# Nanobody variants against bacteriophage lambda head decoration protein D

Target, head decoration protein D: MSEAKKVSRRKGDDYAHPVKAAVSIGGGRLVVIDGTGFAQEGHEAAGLTVAGLAHSSVDNSKGADGAKTVSTMRGKELYRFENDVADPVTRAHLNASCYIVDSETVSSSSNTSARSEAGIVRDLDDTGVWVEFN

Starting nanobody, numbered sequentially along the chain: QVQLQESGGGLVQAGGSLRLSCAASGNTFSILSTGWYRQAPGKEREFVAGIKGEKTKYADSVKGRFTISRDNAKNTVYLQMNSLKPEDTAVYYCAAYTYTDLEMYWGQGTQVTVSS

Folding the sequences together gives this model.
């Protein structure tokens, strides 16, 4: 029988991430982590994972990998994104995945796997697409 | 409901220009965005250009040659196509995304043929 383990815990809504070399991240923008583990703004590419939305702007445009950090919010809330003009999310996509187009826009299409998953579409209205991060 | 009617297609020589029109009728206040798509024989429909508010988006294959614009007074969206190539030959469709239905509405299409 295993001995009891002390549990360490912390609030799970906010994280800090090292920022990729030569980029900037605007406050409120979608932040993604690439295969090297560094943060940048959401964009069309495979292999990205969502870090959340940036609390504030971070300018690493002249810095190396990890010279700055970005704090992100990633809670149980729904986060609103612009709808892609080319492949809009429709009511047929409720409770299905949507995909990252850029730092403020999601699409119903993976563009033949050229886009990474942003999250799950939970609602739509005239203001945009309401997305749940995991 | 929204109805869309394309016009302005036709036959043009390579290097020429055409302007397509997409006239909207019905519940036009519900339109959030309008786009142009095209489909060549044996190929899937592809995005060409779109407009949402003041923002525009273009497929890479037409950027710099095609311009989308909107005349709100006429409920019409235009596609100005310059420097046309035989590869631009397709049926061109307009489509509108509406907030009342959160769906796409499609026009019937207009043929554009670019001869070499």
């Amino acid at each position: 029988m295993s001995e009891a383990k002390k549990v360490s815990r912390r609030k799970g809504d906010d994280y800090a991430h090292p920022v990729k070399a030569a980029v900037s991240i605007g406050g409120g923008r979608l932040v993604v982590i690439d295969g090297t583990g560094f943060a940048q703004e959401g964009h069309e590419a495979a292999g990205l994972t969502v870090a959340g939305l940036a609390h504030s702007s971070v300018d690493n445009s002249k810095g190396a990998d990890g010279a700055k950090t970005v704090s992100t919010m990633r809670g149980k809330e729904l986060y609103r994104f612009e709808n892609d003009v080319a492949d809009p999310v429709t009511r047929a996509h409720l409770n299905a995945s949507c995909y990252i187009v850029d730092s403020e826009t999601v699409s119903s299409s993976s563009n033949t796997s050229a886009r990474s998953e942003a999250g799950i579409v939970r609602d739509l209205d005239d203001t945009g697409v309401w997305v749940e991060f995991n | 409901q929204v109805q869309l009617q394309e016009s302005g297609g036709g036959l043009v020589q390579a290097g020429g220009s055409l302007r397509l029109s997409c006239a909207a009728s019905g519940n036009t206040f519900s339109i959030l965005s309008t786009g142009w798509y095209r489909q060549a024989p044996g190929k899937e429909r592809e995005f060409v250009a779109g407009i949402k508010g003041e923002k525009t988006k273009y497929a890479d294959s037409v950027k710099g040659r095609f311009t989308i614009s909107r005349d709100n007074a006429k409920n019409t969206v235009y596609l100005q196509m310059n420097s046309l190539k035989p590869e631009d030959t397709a049926v061109y469709y307009c489509a509108a995304y509406t907030y009342t239905d959160l769906e796409m509405y499609w026009g019937q299409g207009t043929q554009v043929t670019v001869s070499s």

All structures and binding outcomes here are computed predictions, and none is an experimental measurement.

## S33Y, K52Y and K57S

Combining S33Y in CDR1 with K52Y and K57S in CDR2 is predicted to destabilize the complex severely. In the parent sequence, K52 forms a salt bridge with target E82, and K57 forms another with target D84. The variant cannot be placed reliably on the target. Losing these charge pairs may be responsible, as may the added bulk at position 33.

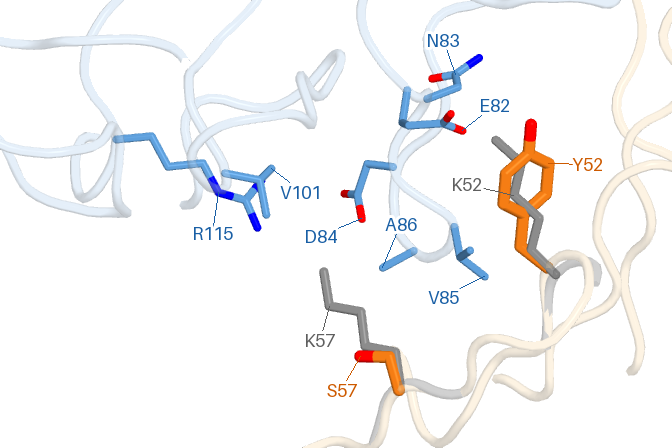
K52Y and K57S overlaid on the parent pose near target E82, D84 and V85, with old side chains gray, new ones orange and target residues blue. Throughout, dashed lines are the polar contacts of just the one model drawn; some don't hold up in repeat predictions, and the text doesn't count them.

## S33D, K57Q and Y97L

Computed binding falls steeply with S33D, K57Q and Y97L. In the parent CDR3, Y97 hydrogen bonds to target N83 and the V89 backbone while resting against P88 and T90. A leucine side chain cannot make those bonds, and glutamine at 57 lacks the charge for a salt bridge. No dependable binding mode emerges, so both explanations are tentative.

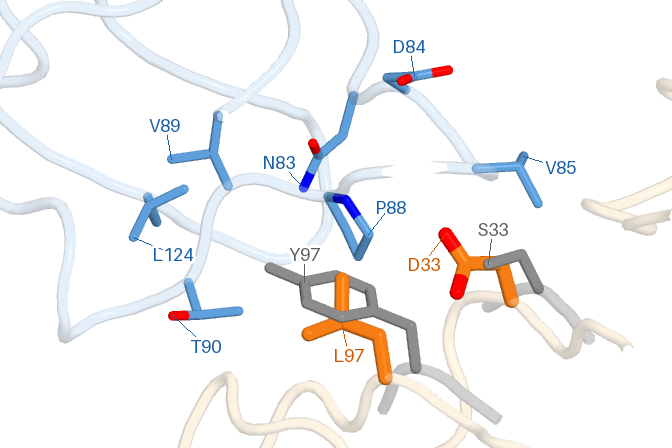
Y97L and S33D near target N83, V85, P88 and T90.

## S33R

On its own, S33R is predicted to destabilize the complex greatly. The parent serine only grazes target V85, and the variant's placement is uncertain. A long, charged side chain probably fits poorly beside this hydrophobic residue.

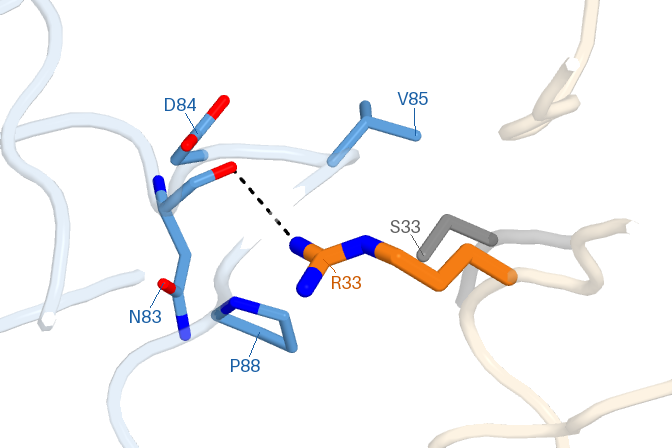
S33R beside target D84, V85 and P88.

## S33F, I51H and M104V

The variant carrying S33F, I51H and M104V has lower computed binding. F33 gains packing against target V85 and P88, while H51 in CDR2 stays as marginal as the isoleucine was. In CDR3, M104 lies against target P88, which the shorter valine scarcely reaches. That loss may outweigh the gains, although the mutations are not separated.

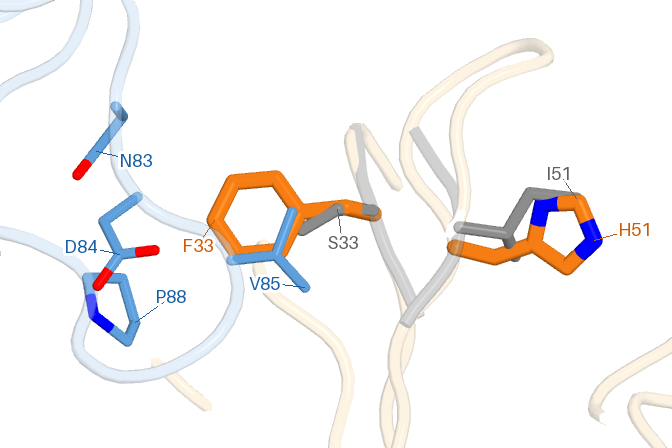
S33F and I51H near target V85 and P88.

## K57Y, T98V and L102Y

Together, K57Y, T98V and L102Y are predicted to stabilize the complex, and this variant becomes the parent sequence. Y57 gives up the salt bridge to target D84 and lies against V85, removing a positive charge from near target R115. In CDR3, Y102 retains leucine's packing against target R91, L124 and D125, and its backbone now hydrogen bonds to that of R91. Position 98 makes no persistent contact before or after, so the benefit more plausibly comes from 57 or 102.

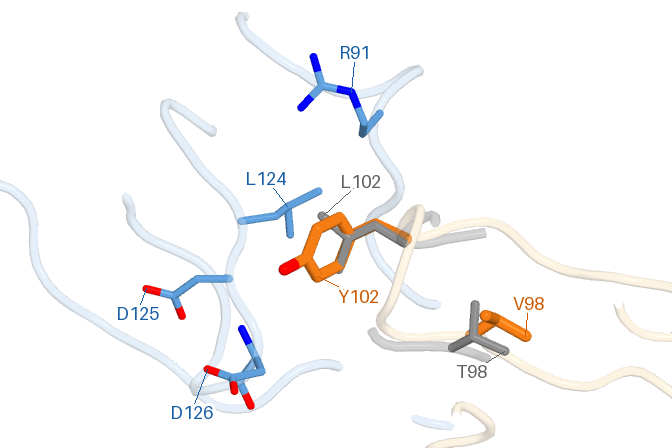
L102Y and T98V with target R91, L124, D125 and D126.

## Y99S and Y102Q

Computed binding goes up with the CDR3 mutations Y99S and Y102Q, and both are carried forward. Serine at 99 touches target D126, as tyrosine did. Q102 keeps the backbone bond and the packing against target R91 and L124, but loses D125. These contacts do not explain the improvement.

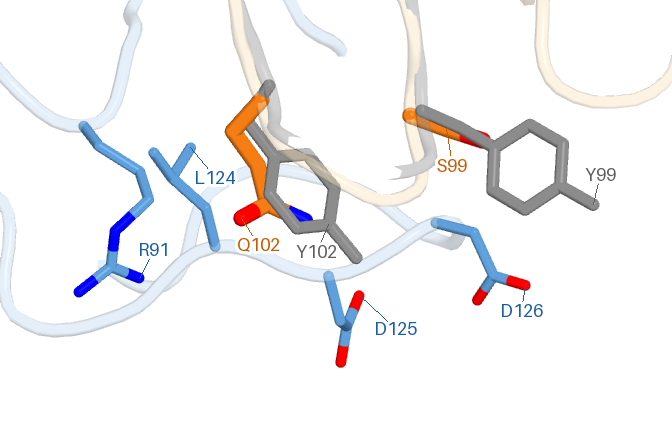
Y102Q and Y99S near target R91, L124 and D126.

## Q102M and E103M

Introducing Q102M and E103M raises computed binding and gives a new parent sequence. M102 extends its packing beyond target R91 and L124 to D125 and D126. M103 settles against target R91, where glutamate had no lasting contact. Nearby, binder L32 takes over from S99 against target D126. The flexible methionines may suit the nonpolar portions of this charged patch, including the arginine's hydrocarbon stem.

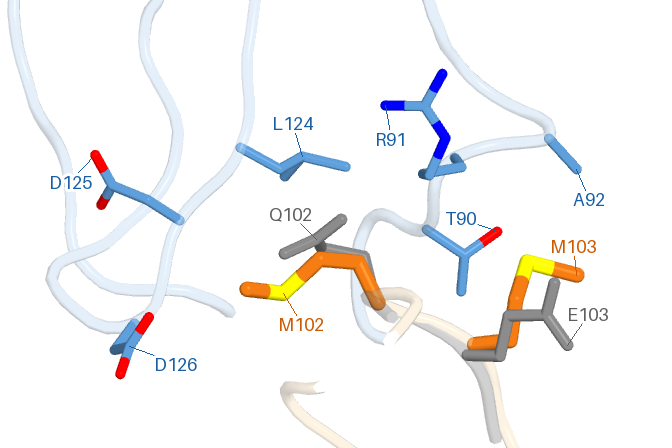
Q102M and E103M beside target R91, L124, D125 and D126.

## Y97W

Y97W sends computed binding down sharply. Tryptophan lies against target N83 and P88, but loses tyrosine's hydrogen bonds to N83 and the V89 backbone, along with its contact with T90. An aromatic ring alone therefore seems insufficient, and the site probably depends on tyrosine's shape and hydroxyl group.

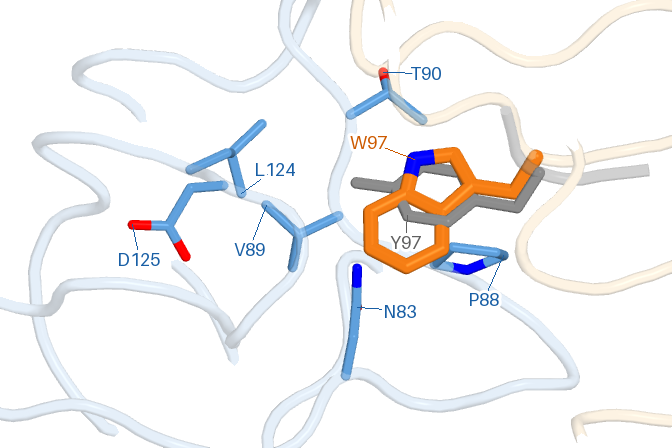
Y97W among target N83, P88, V89 and T90.

## M103Y and M104W

The pair M103Y and M104W is predicted to destabilize the complex strongly. The parent methionines rest on target R91 and P88, respectively, whereas the variant has no trustworthy docked arrangement. Large, rigid rings may not fit where flexible chains do, but either mutation could be responsible.

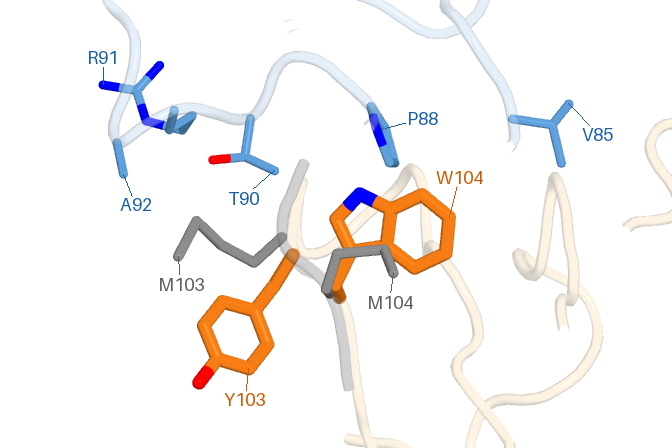
M104W and M103Y overlaid on the parent pose near target P88, T90 and R91.

## G50F

A large drop in computed binding follows G50F in CDR2. Phenylalanine makes fuller contact with target V85 than glycine does, but binder K52 loses its packing against that valine, and binder Y97 loses target P88. The ring appears to gain its contact by disturbing the surrounding fit.

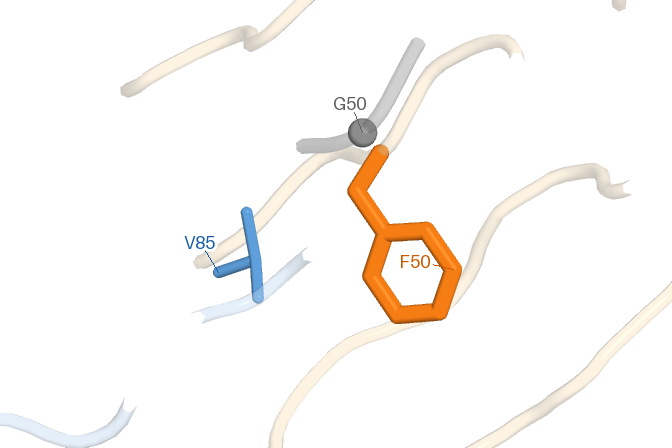
G50F beside target V85.

## M103V

M103V alone is predicted to be highly destabilizing. Methionine lies against target R91, while valine only brushes T90 and R91. Since both side chains are hydrophobic, the result suggests that reach and flexibility matter here.

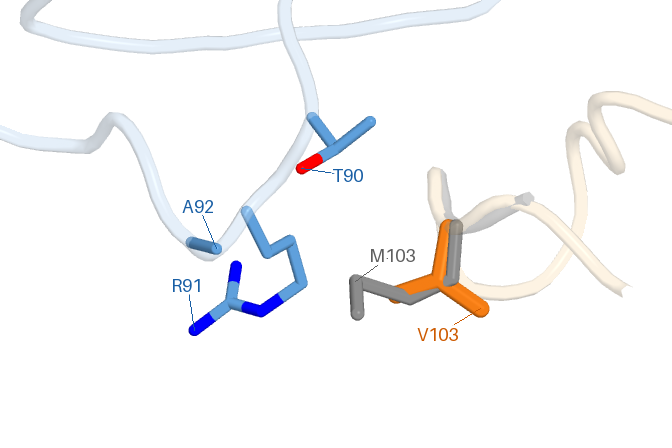
M103V near target T90, R91 and A92.

## G50A, Y97G and S99D

With G50A, Y97G and S99D, computed binding is far below that of the parent sequence. No reliable complex is obtained. G50 and S99 make only glancing contacts in the parent, so removal of the Y97 side chain, with its hydrogen bonds and packing, is the likeliest cause. Aspartate at 99 could also repel target D126.

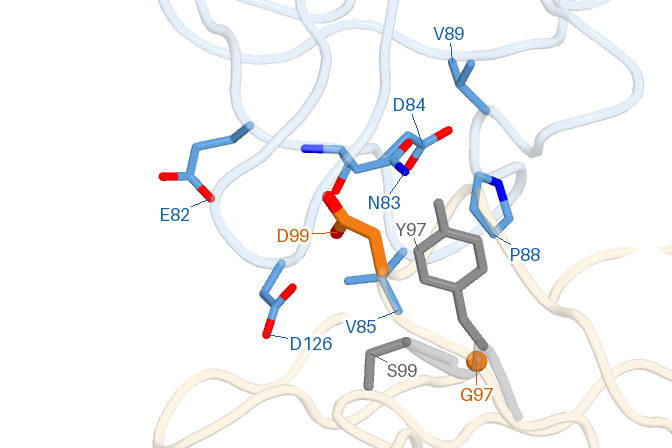
Y97G and S99D overlaid on the parent pose near target N83, P88, V89 and D126.

## M102Y

M102Y is predicted to stabilize the complex and joins the parent sequence. Tyrosine gives up packing against target R91 but keeps the backbone bond to it, as well as contact with L124, D125 and D126. It adds hydrogen bonds to the side chain and backbone of target D126, which probably account for the gain. The earlier Y102, in a loop carrying Y99 and E103, lacked these bonds, so its value appears to depend on its neighbors.

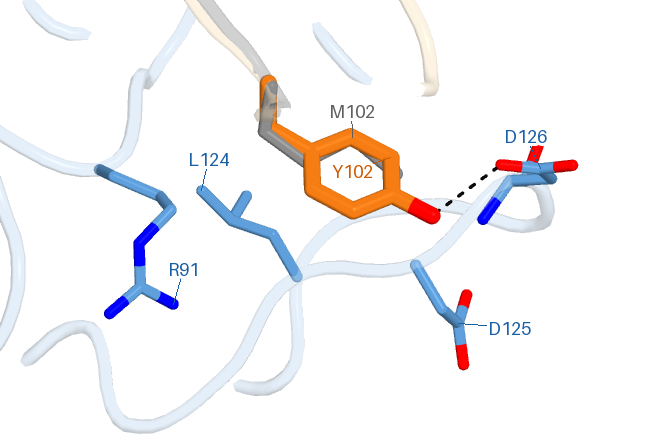
M102Y with target R91, L124, D125 and D126.

## L32M, Y57V and D101G

Computed binding goes down when L32M, Y57V and D101G are combined. M32 in CDR1 makes closer contact with target D126, V57 still meets target V85, and position 101 in CDR3 remains peripheral. Elsewhere, framework Y37 loses its hydrogen bond to the target V85 backbone and its packing against A86, and binder K52 loses its salt bridge to target E82. The interface may shift, though no single mutation can be blamed.

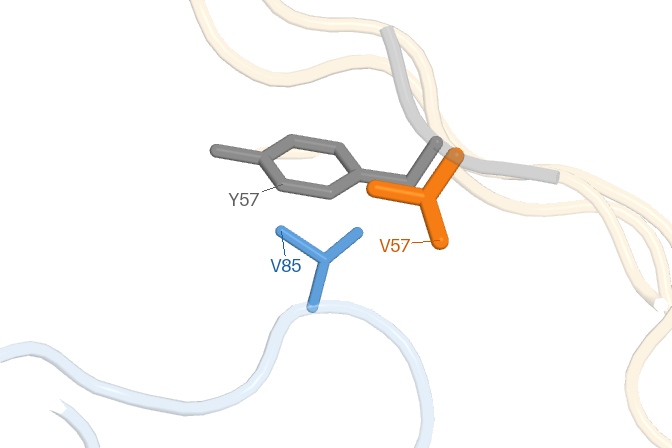
Y57V beside target V85.

## Y57K, Y102L and M103E

Restoring starting residues through Y57K, Y102L and M103E is predicted to destabilize the complex. K57 regains its salt bridge to target D84 but again sits near the like charge of target R115. L102 loses the hydrogen bonds to target D126, and E103 only skims target R91. These losses seem to outweigh even an added salt bridge between binder K55 and target E104. The backbone bond from position 102 to target R91 persists, so it does not require tyrosine.

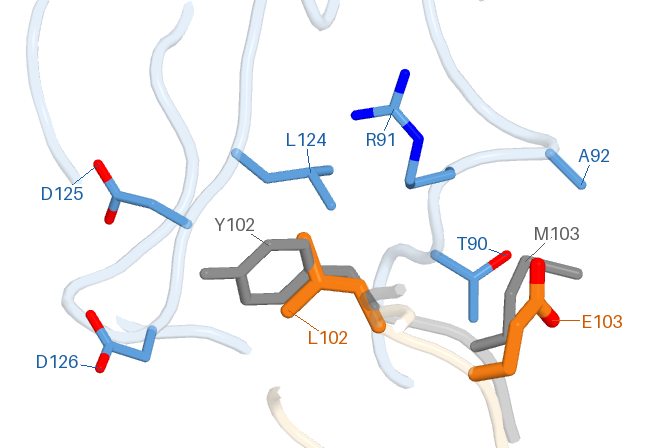
Y102L and M103E near target R91, L124, D125 and D126.

## The combined mutations K57Y, T98V, Y99S, L102Y and E103M

The best design overall is the variant produced by M102Y, with computed binding far above that of the starting nanobody and a confidently modelled interface.

Final sequence: QVQLQESGGGLVQAGGSLRLSCAASGNTFSILSTGWYRQAPGKEREFVAGIKGEKTYYADSVKGRFTISRDNAKNTVYLQMNSLKPEDTAVYYCAAYVSTDYMMYWGQGTQVTVSS

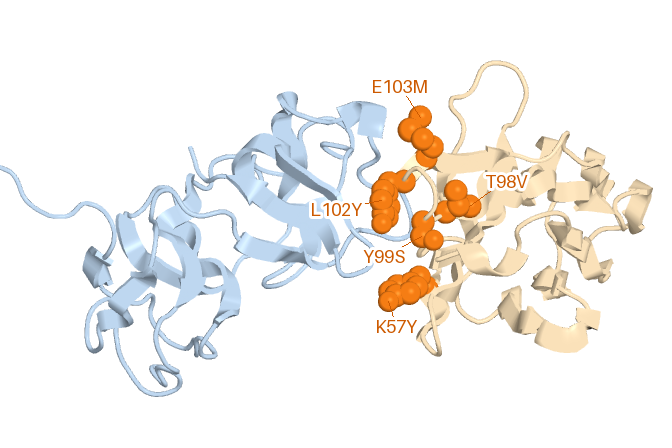
The final complex, with the target pale blue, the binder pale orange and side chains that differ from the start shown as orange spheres.

The predictions favor a binder that covers the target stretch from E82 to R91 and reaches L124 to D126. Framework Y37 hydrogen bonds to the backbone of target V85 and A86, while binder F47, K52 and Y57 pack around V85, and K52 pairs with target E82. In CDR3, the favored residues are tyrosine at 97 for bonding to target N83 and V89, tyrosine at 102 for bonding to target D126, and flexible methionines at 103 and 104 against target R91 and P88.

The predictions disfavor replacing Y97, shortening M103 to valine, or placing arginine at 33 or phenylalanine at 50. Large aromatics at 103 and 104 together also fare poorly. An added contact or salt bridge is not expected to help if it costs the packing and hydrogen bonds already in place.